Single-residue edits to a nanobody against a phage protein

The target is a phage protein, or possibly one domain of it, with this sequence: MAKLYTRFEVKGKEYELKYGLEAIELIDENGGPFEFVQKAMQGKIGDFVSVIYYALIHTEQGITRKDVEEEIKRQLASEELSFDDVLKFNKAVVLNSFFFQKTVNKLLASMTEEQKKSFESLYE

The site is almost entirely helical and mixes hydrophobic side chains with polar and charged ones. The binder is a 118-residue nanobody that starts as: QVQLVESGGGLVQPGGSLRLSCVDSRSNIFYLLMNWYRQAPGKERELVAALNLFGSTKYADSVKGRFTISRDNAKNTVYLQMRDLKPEDTAVYYCNLIPLGPGEDSPWGQGTQVTVSS

This is the structural model for those sequences.
Amino acid sequence: MAKLYTRFEVKGKEYELKYGLEAIELIDENGGPFEFVQKAMQGKIGDFVSVIYYALIHTEQGITRKDVEEEIKRQLASEELSFDDVLKFNKAVVLNSFFFQKTVNKLLASMTEEQKKSFESLYE
Amino acid sequence: QVQLVESGGGLVQPGGSLRLSCVDSRSNIFYLLMNWYRQAPGKERELVAALNLFGSTKYADSVKGRFTISRDNAKNTVYLQMRDLKPEDTAVYYCNLIPLGPGEDSPWGQGTQVTVSS
Repeated sequence: MAKLYTRFEVKGKEYELKYGLEAIELIDENGGPFEFVQKAMQGKIGDFVSVIYYALIHTEQGITRKDVEEEIKRQLASEELSFDDVLKFNKAVVLNSFFFQKTVNKLLASMTEEQKKSFESLYE
Repeated sequence: QVQLVESGGGLVQPGGSLRLSCVDSRSNIFYLLMNWYRQAPGKERELVAALNLFGSTKYADSVKGRFTISRDNAKNTVYLQMRDLKPEDTAVYYCNLIPLGPGEDSPWGQGTQVTVSS
């Protein structure tokens, strides 16, 4: 079974990654959803910390941004997390996000049928 | 205001190679979808190659194994590498890039002519 990029371990426990309302509000306050998606696609480690941290707020387990940063550093140092894994996490979280779905829906409304067919073949 | 410029076409012999470029004058923009189309005289425009945000690609059956779409983010340029060119590849080639952002358009440019002839 291939690695699933929908869960992340922090402080010895594994949690589901998803964006709740509080995460959405923080994203809105920090440059907005389009900038967030663009940063995630760049794959920089600092932005990856934000991608994971915001995706854990819904757990209400007191997980801080620093907790996430420390865990990412640990996993990189131990080679449990590769740079390829970072990109795969960002891809998985973005595809499941409300922001990506809203962005795509707006863009689909303006696409020609040629463009929609191309999109559908690549974003199944 | 220039947004999108195709280049790299020309006259080439069968079996030859060309690399087409699509340069967007905008900076720090990501694309949901990057397409190359072509249109031969008297024919409908057809999708040749597509590349998505995550690196997945799709090619027309007639060009699979011969053409490769790619992106250079540092230059904000999308390429179509064409190898083993055939007379039936003769067409005007157009890129079409769909930005990840509201209100951004990518109108069709004039394209770049590729002619494969002995």

All structures and binding outcomes here are computed predictions, not measurements. Residues are numbered sequentially along each chain, not by an antibody scheme. Each mutant carries one edit to the incumbent, the best design so far, and is compared with it.

Mutant 1. I98S replaces a CDR3 isoleucine that packs against target M111 and Q115. The edit is predicted to hurt binding severely. No reliable pose emerges, but a small polar serine probably leaves the methionine without a hydrophobic partner.

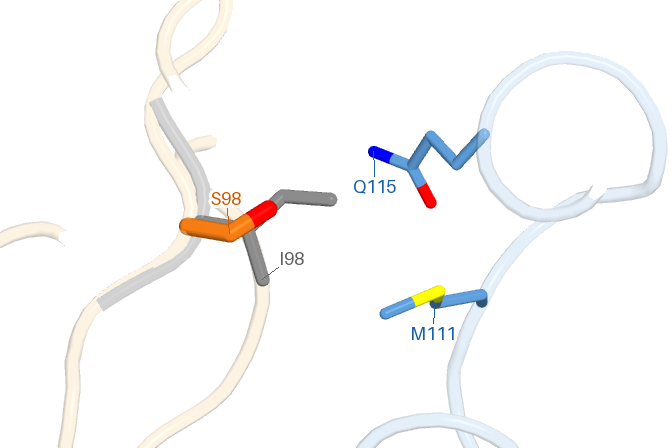
I98S laid onto the incumbent's pose near target M111 and Q115, with the old side chain gray, the new one orange and target residues blue. Here and below, any dashes link polar atoms that lie close in one sampled model; a bond that most other predictions lack is treated as absent in the text.

Mutant 2. N52D alters a CDR2 asparagine that hydrogen-bonds to the backbone of target L122 and rests against L122 and Y123. Should this edit be made, recognition of the target is expected to deteriorate. The mutant's placement is uncertain. Aspartate has a similar shape but cannot donate a side-chain hydrogen bond, and its charge may be unwelcome here.

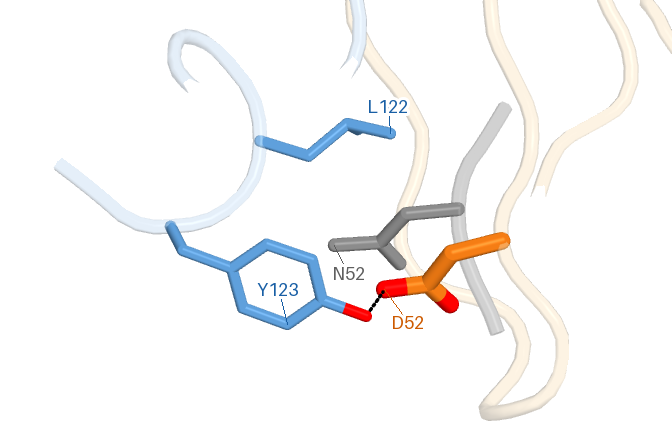
N52D beside target L122 and Y123.

Mutant 3. L100S changes a CDR3 leucine lying against target V37 and T103. For this mutant, predicted affinity declines sharply. The complex cannot be modelled with confidence; serine is presumably too short and polar to cover the same surface.

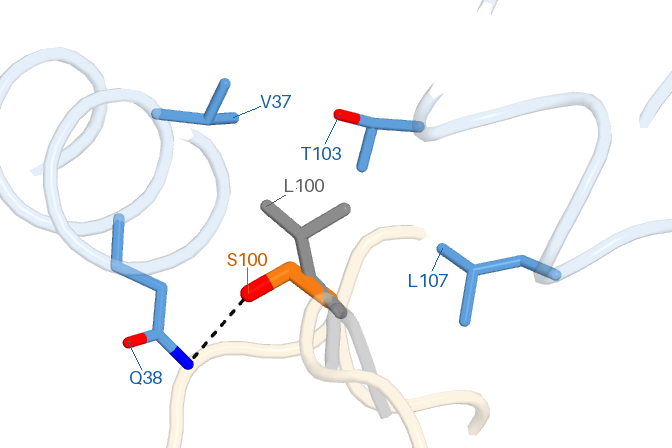
L100S with target V37, Q38, T103 and L107.

Mutant 4. F54Y adds a hydroxyl to the CDR2 ring that contacts target M41, K91, L95 and Y123. It is computed to be unfavorable for binding. No dependable pose is available, though the largely nonpolar surroundings may offer the hydroxyl neither room nor a partner.

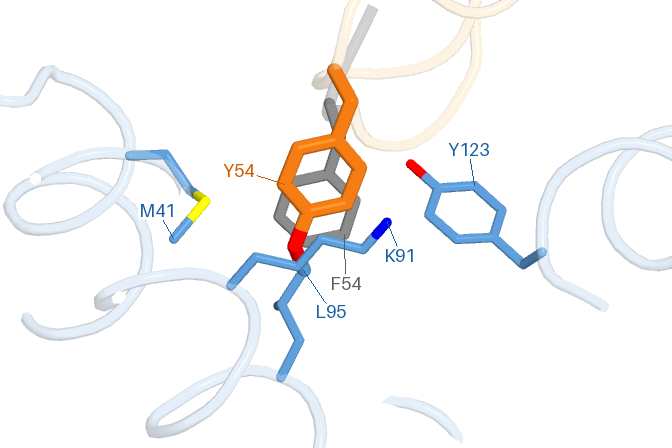
F54Y among target M41, K91, L95 and Y123.

Mutant 5. N96Y replaces the CDR3 asparagine that hydrogen-bonds to target Q115. In predicted binding, the incumbent has a large advantage. The mutant finds no convincing placement, perhaps because the bulky ring both removes the amide pairing and crowds the interface.

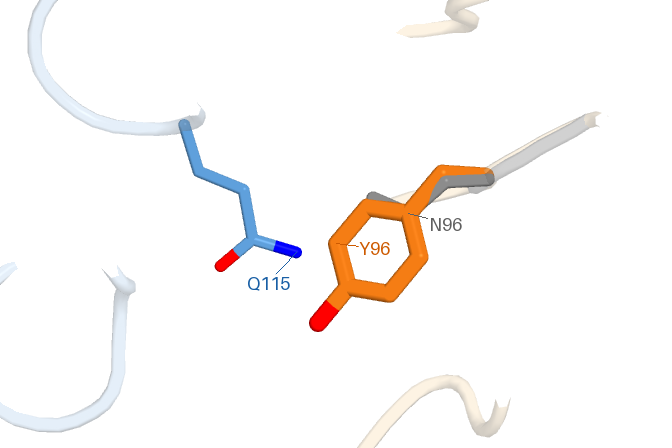
N96Y laid onto the incumbent's pose near target Q115.

Mutant 6. L32M edits a CDR1 leucine that packs against target L107, F119 and Y123 and hydrogen-bonds to Y123 through its backbone. The modelled binder is far inferior to the incumbent. Its pose is unresolved. Methionine is also hydrophobic, so the result suggests that leucine's branched shape matters.

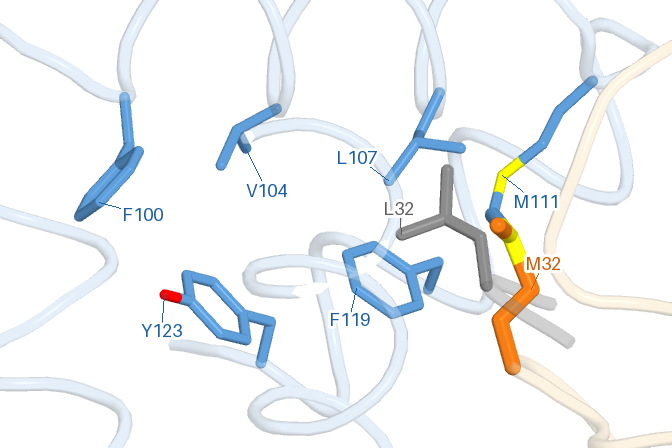
L32M with target F100, V104, L107, M111, F119 and Y123.

Mutant 7. S56D introduces a negative charge at a CDR2 serine that only grazes target L122. The edit is predicted to help binding. D56 forms a salt bridge with target K91, a likely source of the gain. Elsewhere, binder Y37 gains a hydrogen bond to the backbone of target E114, binder L47 meets target S118, and binder L100 reaches target F100. This mutant becomes the incumbent.

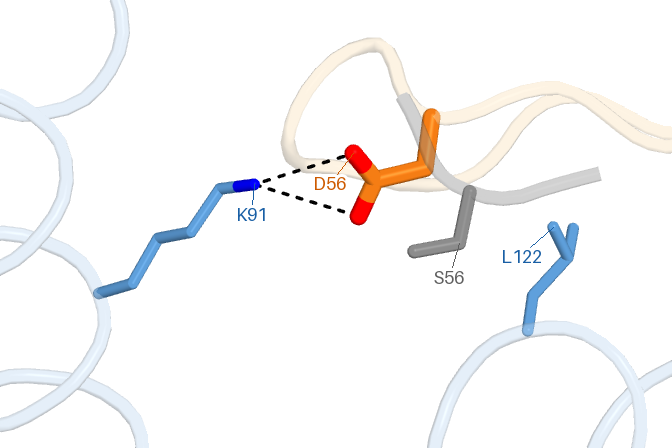
S56D with target K91 and L122.

Mutant 8. L32G removes the side chain of a leucine that now touches target F100 and V104 as well as L107, F119 and Y123. With this edit, recognition is expected to deteriorate greatly. No trustworthy pose results. Glycine would leave a cavity in the hydrophobic cluster and may loosen the backbone that bonds to target Y123.

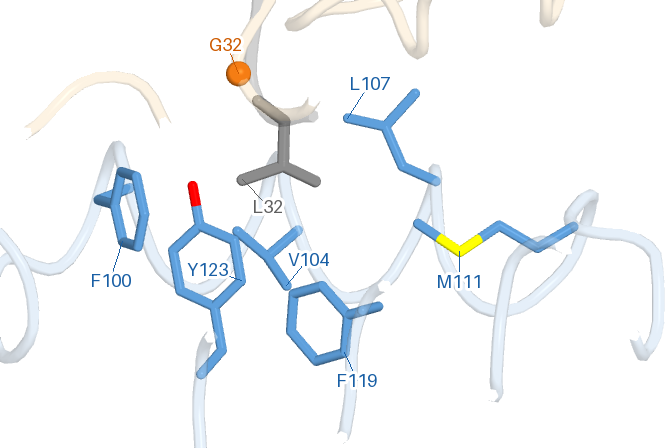
L32G laid onto the incumbent's pose among target F100, V104, L107, M111, F119 and Y123.

Mutant 9. F30I swaps a CDR1 ring, which in the incumbent contacts target Q38, for a branched aliphatic side chain. Predicted affinity improves. I30 keeps the Q38 contact and adds target F34, suggesting that the smaller residue fits this helical surface better. The edit is carried forward alongside S56D.

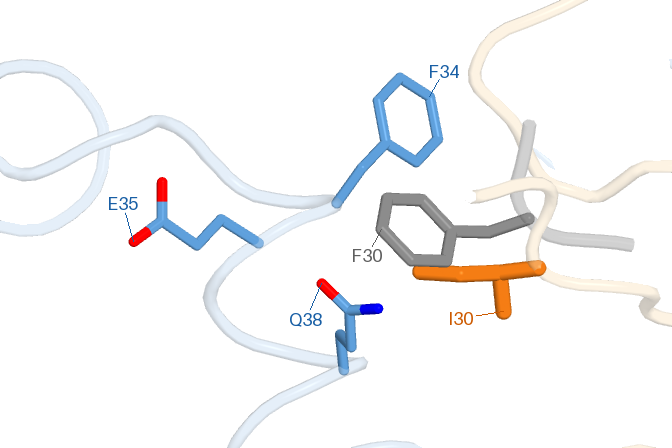
F30I near target F34, E35 and Q38.

Mutant 10. I98W puts the largest side chain in place of the isoleucine against target M111 and Q115. It is computed to be strongly unfavorable for binding. The model gives no firm pose, and the indole is plausibly too big for the space.

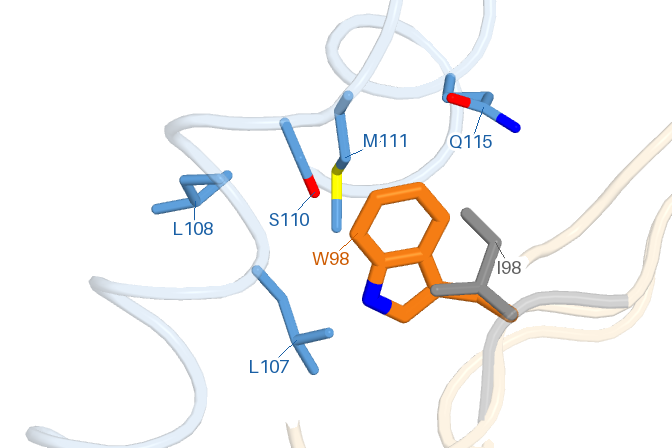
I98W laid onto the incumbent's pose near target L107, L108, S110, M111 and Q115.

Mutant 11. I98P substitutes proline for the same isoleucine, again at target M111 and Q115. The binding prediction favors the incumbent by a wide margin. The mutant cannot be placed reliably. Proline has less reach and lacks a backbone NH, so it may both weaken the packing and distort CDR3.

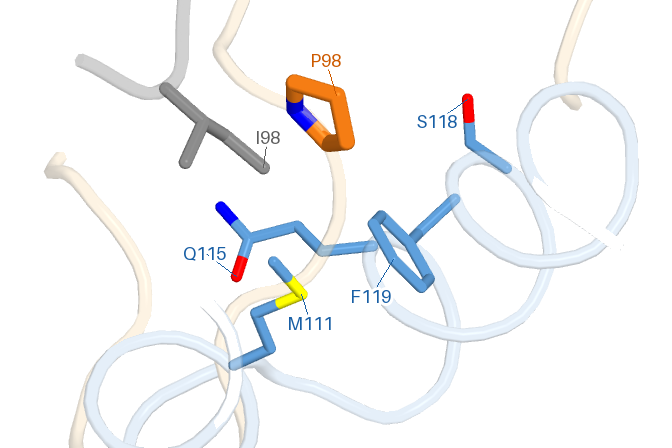
I98P laid onto the incumbent's pose near target M111, Q115, S118 and F119.

Mutant 12. F54L replaces the ring that now contacts target M41, K91, V94, L95 and Y123. The resulting binder is predicted to be much inferior to the incumbent. L54 retains only L95 and Y123. The binder also loses the salt bridge from D56 and the contacts of I30 with target F34 and of L32 with target F100. Its I30, A50 and L53 pick up target M41, L122 and L95, respectively, apparently without making up the loss. Together with F54Y, this points to a need for a full-sized, unsubstituted ring.

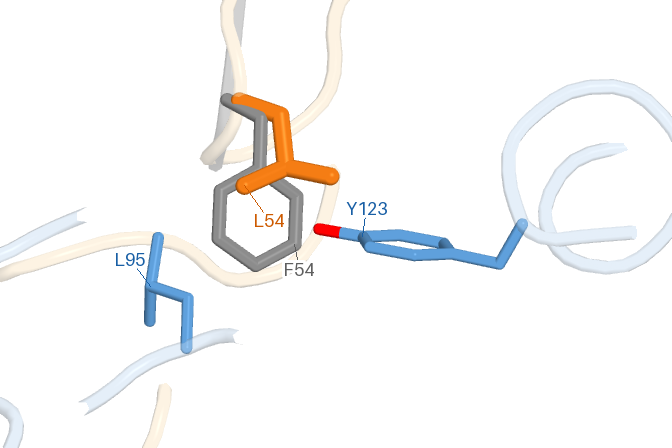
F54L with target L95 and Y123, the incumbent laid onto the new pose.

Mutant 13. I98F tries a phenyl ring where isoleucine meets target M111 and Q115. The edit is predicted to hurt binding badly. F98 keeps both contacts and adds target L107, but binder Y37 loses its hydrogen bond to the target E114 backbone and binder K58 loses target L122. The ring may push the neighboring interface out of place. Since serine, proline and tryptophan also fare poorly, this position seems to select for shape as well as hydrophobicity.

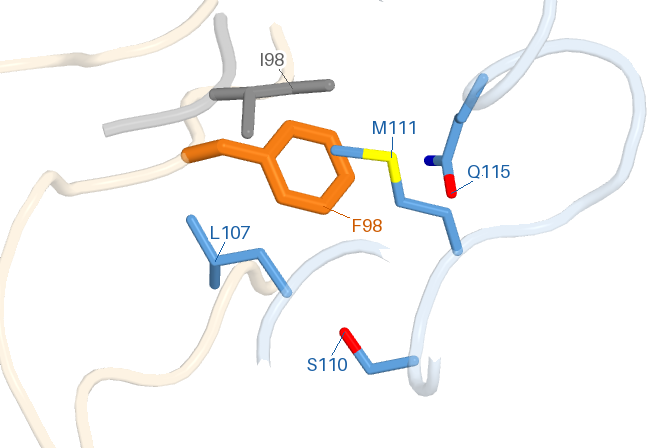
I98F with target L107, S110, M111 and Q115.

Mutant 14. G101R adds a long, charged side chain at a CDR3 glycine that scarcely reaches target F34. Recognition of the target is expected to improve. R101 lies against F34, while binder L53 gains target F100 and binder P102 gains target T103. Arginine can meet an aromatic ring through its aliphatic stem or a cation–π interaction, and either could contribute. The edit joins S56D and F30I in the incumbent.

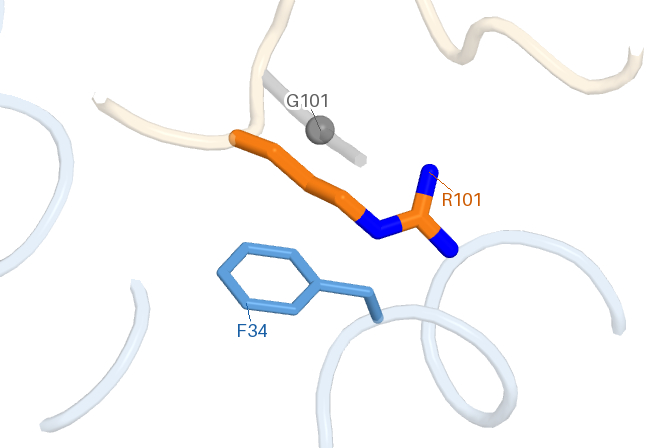
G101R beside target F34.

Mutant 15. L33M changes a CDR1 leucine that packs against target S118 and F119. Computed affinity holds roughly steady. M33 keeps both partners and adds target L122 and Y123, and binder P102 reaches target L107. The extra contacts bring no clear gain, possibly because methionine's flexibility offsets them. The incumbent keeps L33.

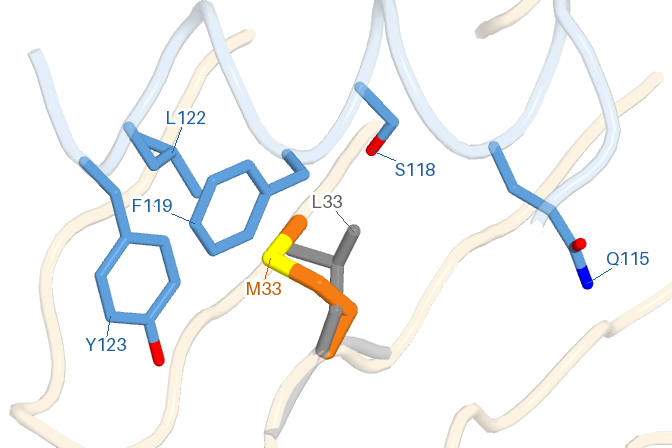
L33M with target Q115, S118, F119, L122 and Y123.

Mutant 16. R101Y exchanges the arginine against target F34 for an aromatic residue. It is predicted to be unfavorable for binding. Y101 still touches F34, but binder F54 loses target F100. The contacts do not fully explain the decline, although arginine's charge or flexibility may suit this spot better than a rigid ring.

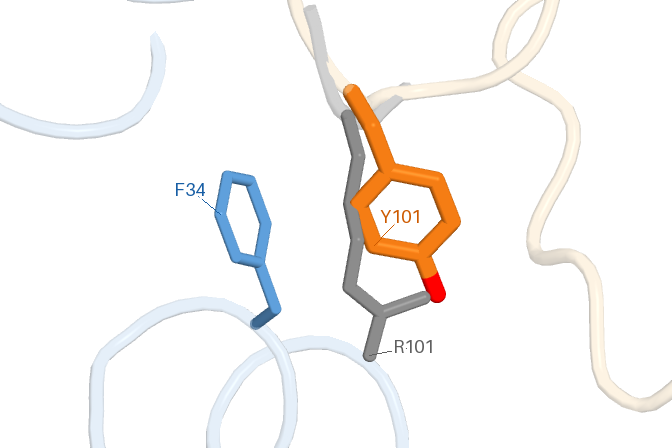
R101Y beside target F34.

The best design carries F30I, S56D and G101R. It has a confidently modelled interface and is predicted to bind far better than the starting nanobody. Its sequence is: QVQLVESGGGLVQPGGSLRLSCVDSRSNIIYLLMNWYRQAPGKERELVAALNLFGDTKYADSVKGRFTISRDNAKNTVYLQMRDLKPEDTAVYYCNLIPLRPGEDSPWGQGTQVTVSS

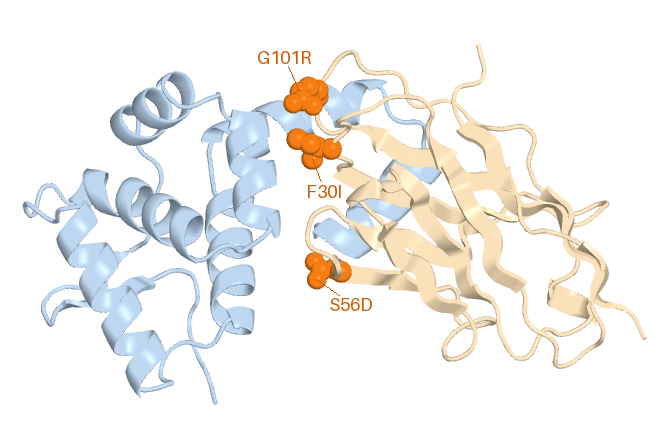
The final complex, with the target pale blue, the binder pale orange and the side chains that differ from the start as orange spheres.

The predictions favor closely fitted hydrophobic side chains at four binder positions. These are leucine at 32 against target F100, V104, F119 and Y123; phenylalanine at 54 against M41, K91, V94, L95, F100 and Y123; isoleucine at 98 against M111 and Q115; and leucine at 100 against F34, F100 and T103. Position 33 is more tolerant, accepting leucine or methionine.

Among polar contacts, they favor asparagine at binder positions 52 and 96, bonding to the target's L122 backbone and Q115, and aspartate at 56, paired with target K91. Around target F34, isoleucine at 30 and arginine at 101 are preferred to the aromatic alternatives. The final model also has binder N35 bonding to target S118 and binder Y37 and R45 engaging target E114, though no edit tests these.

The changes to avoid, by these predictions, are shrinking or reshaping the four fitted hydrophobic residues, placing a negative charge at 52, and forcing rings into 96 or 98. The predicted gains come instead from positions that initially touch the target only lightly, where a new side chain can reach K91 or F34 while the core stays intact.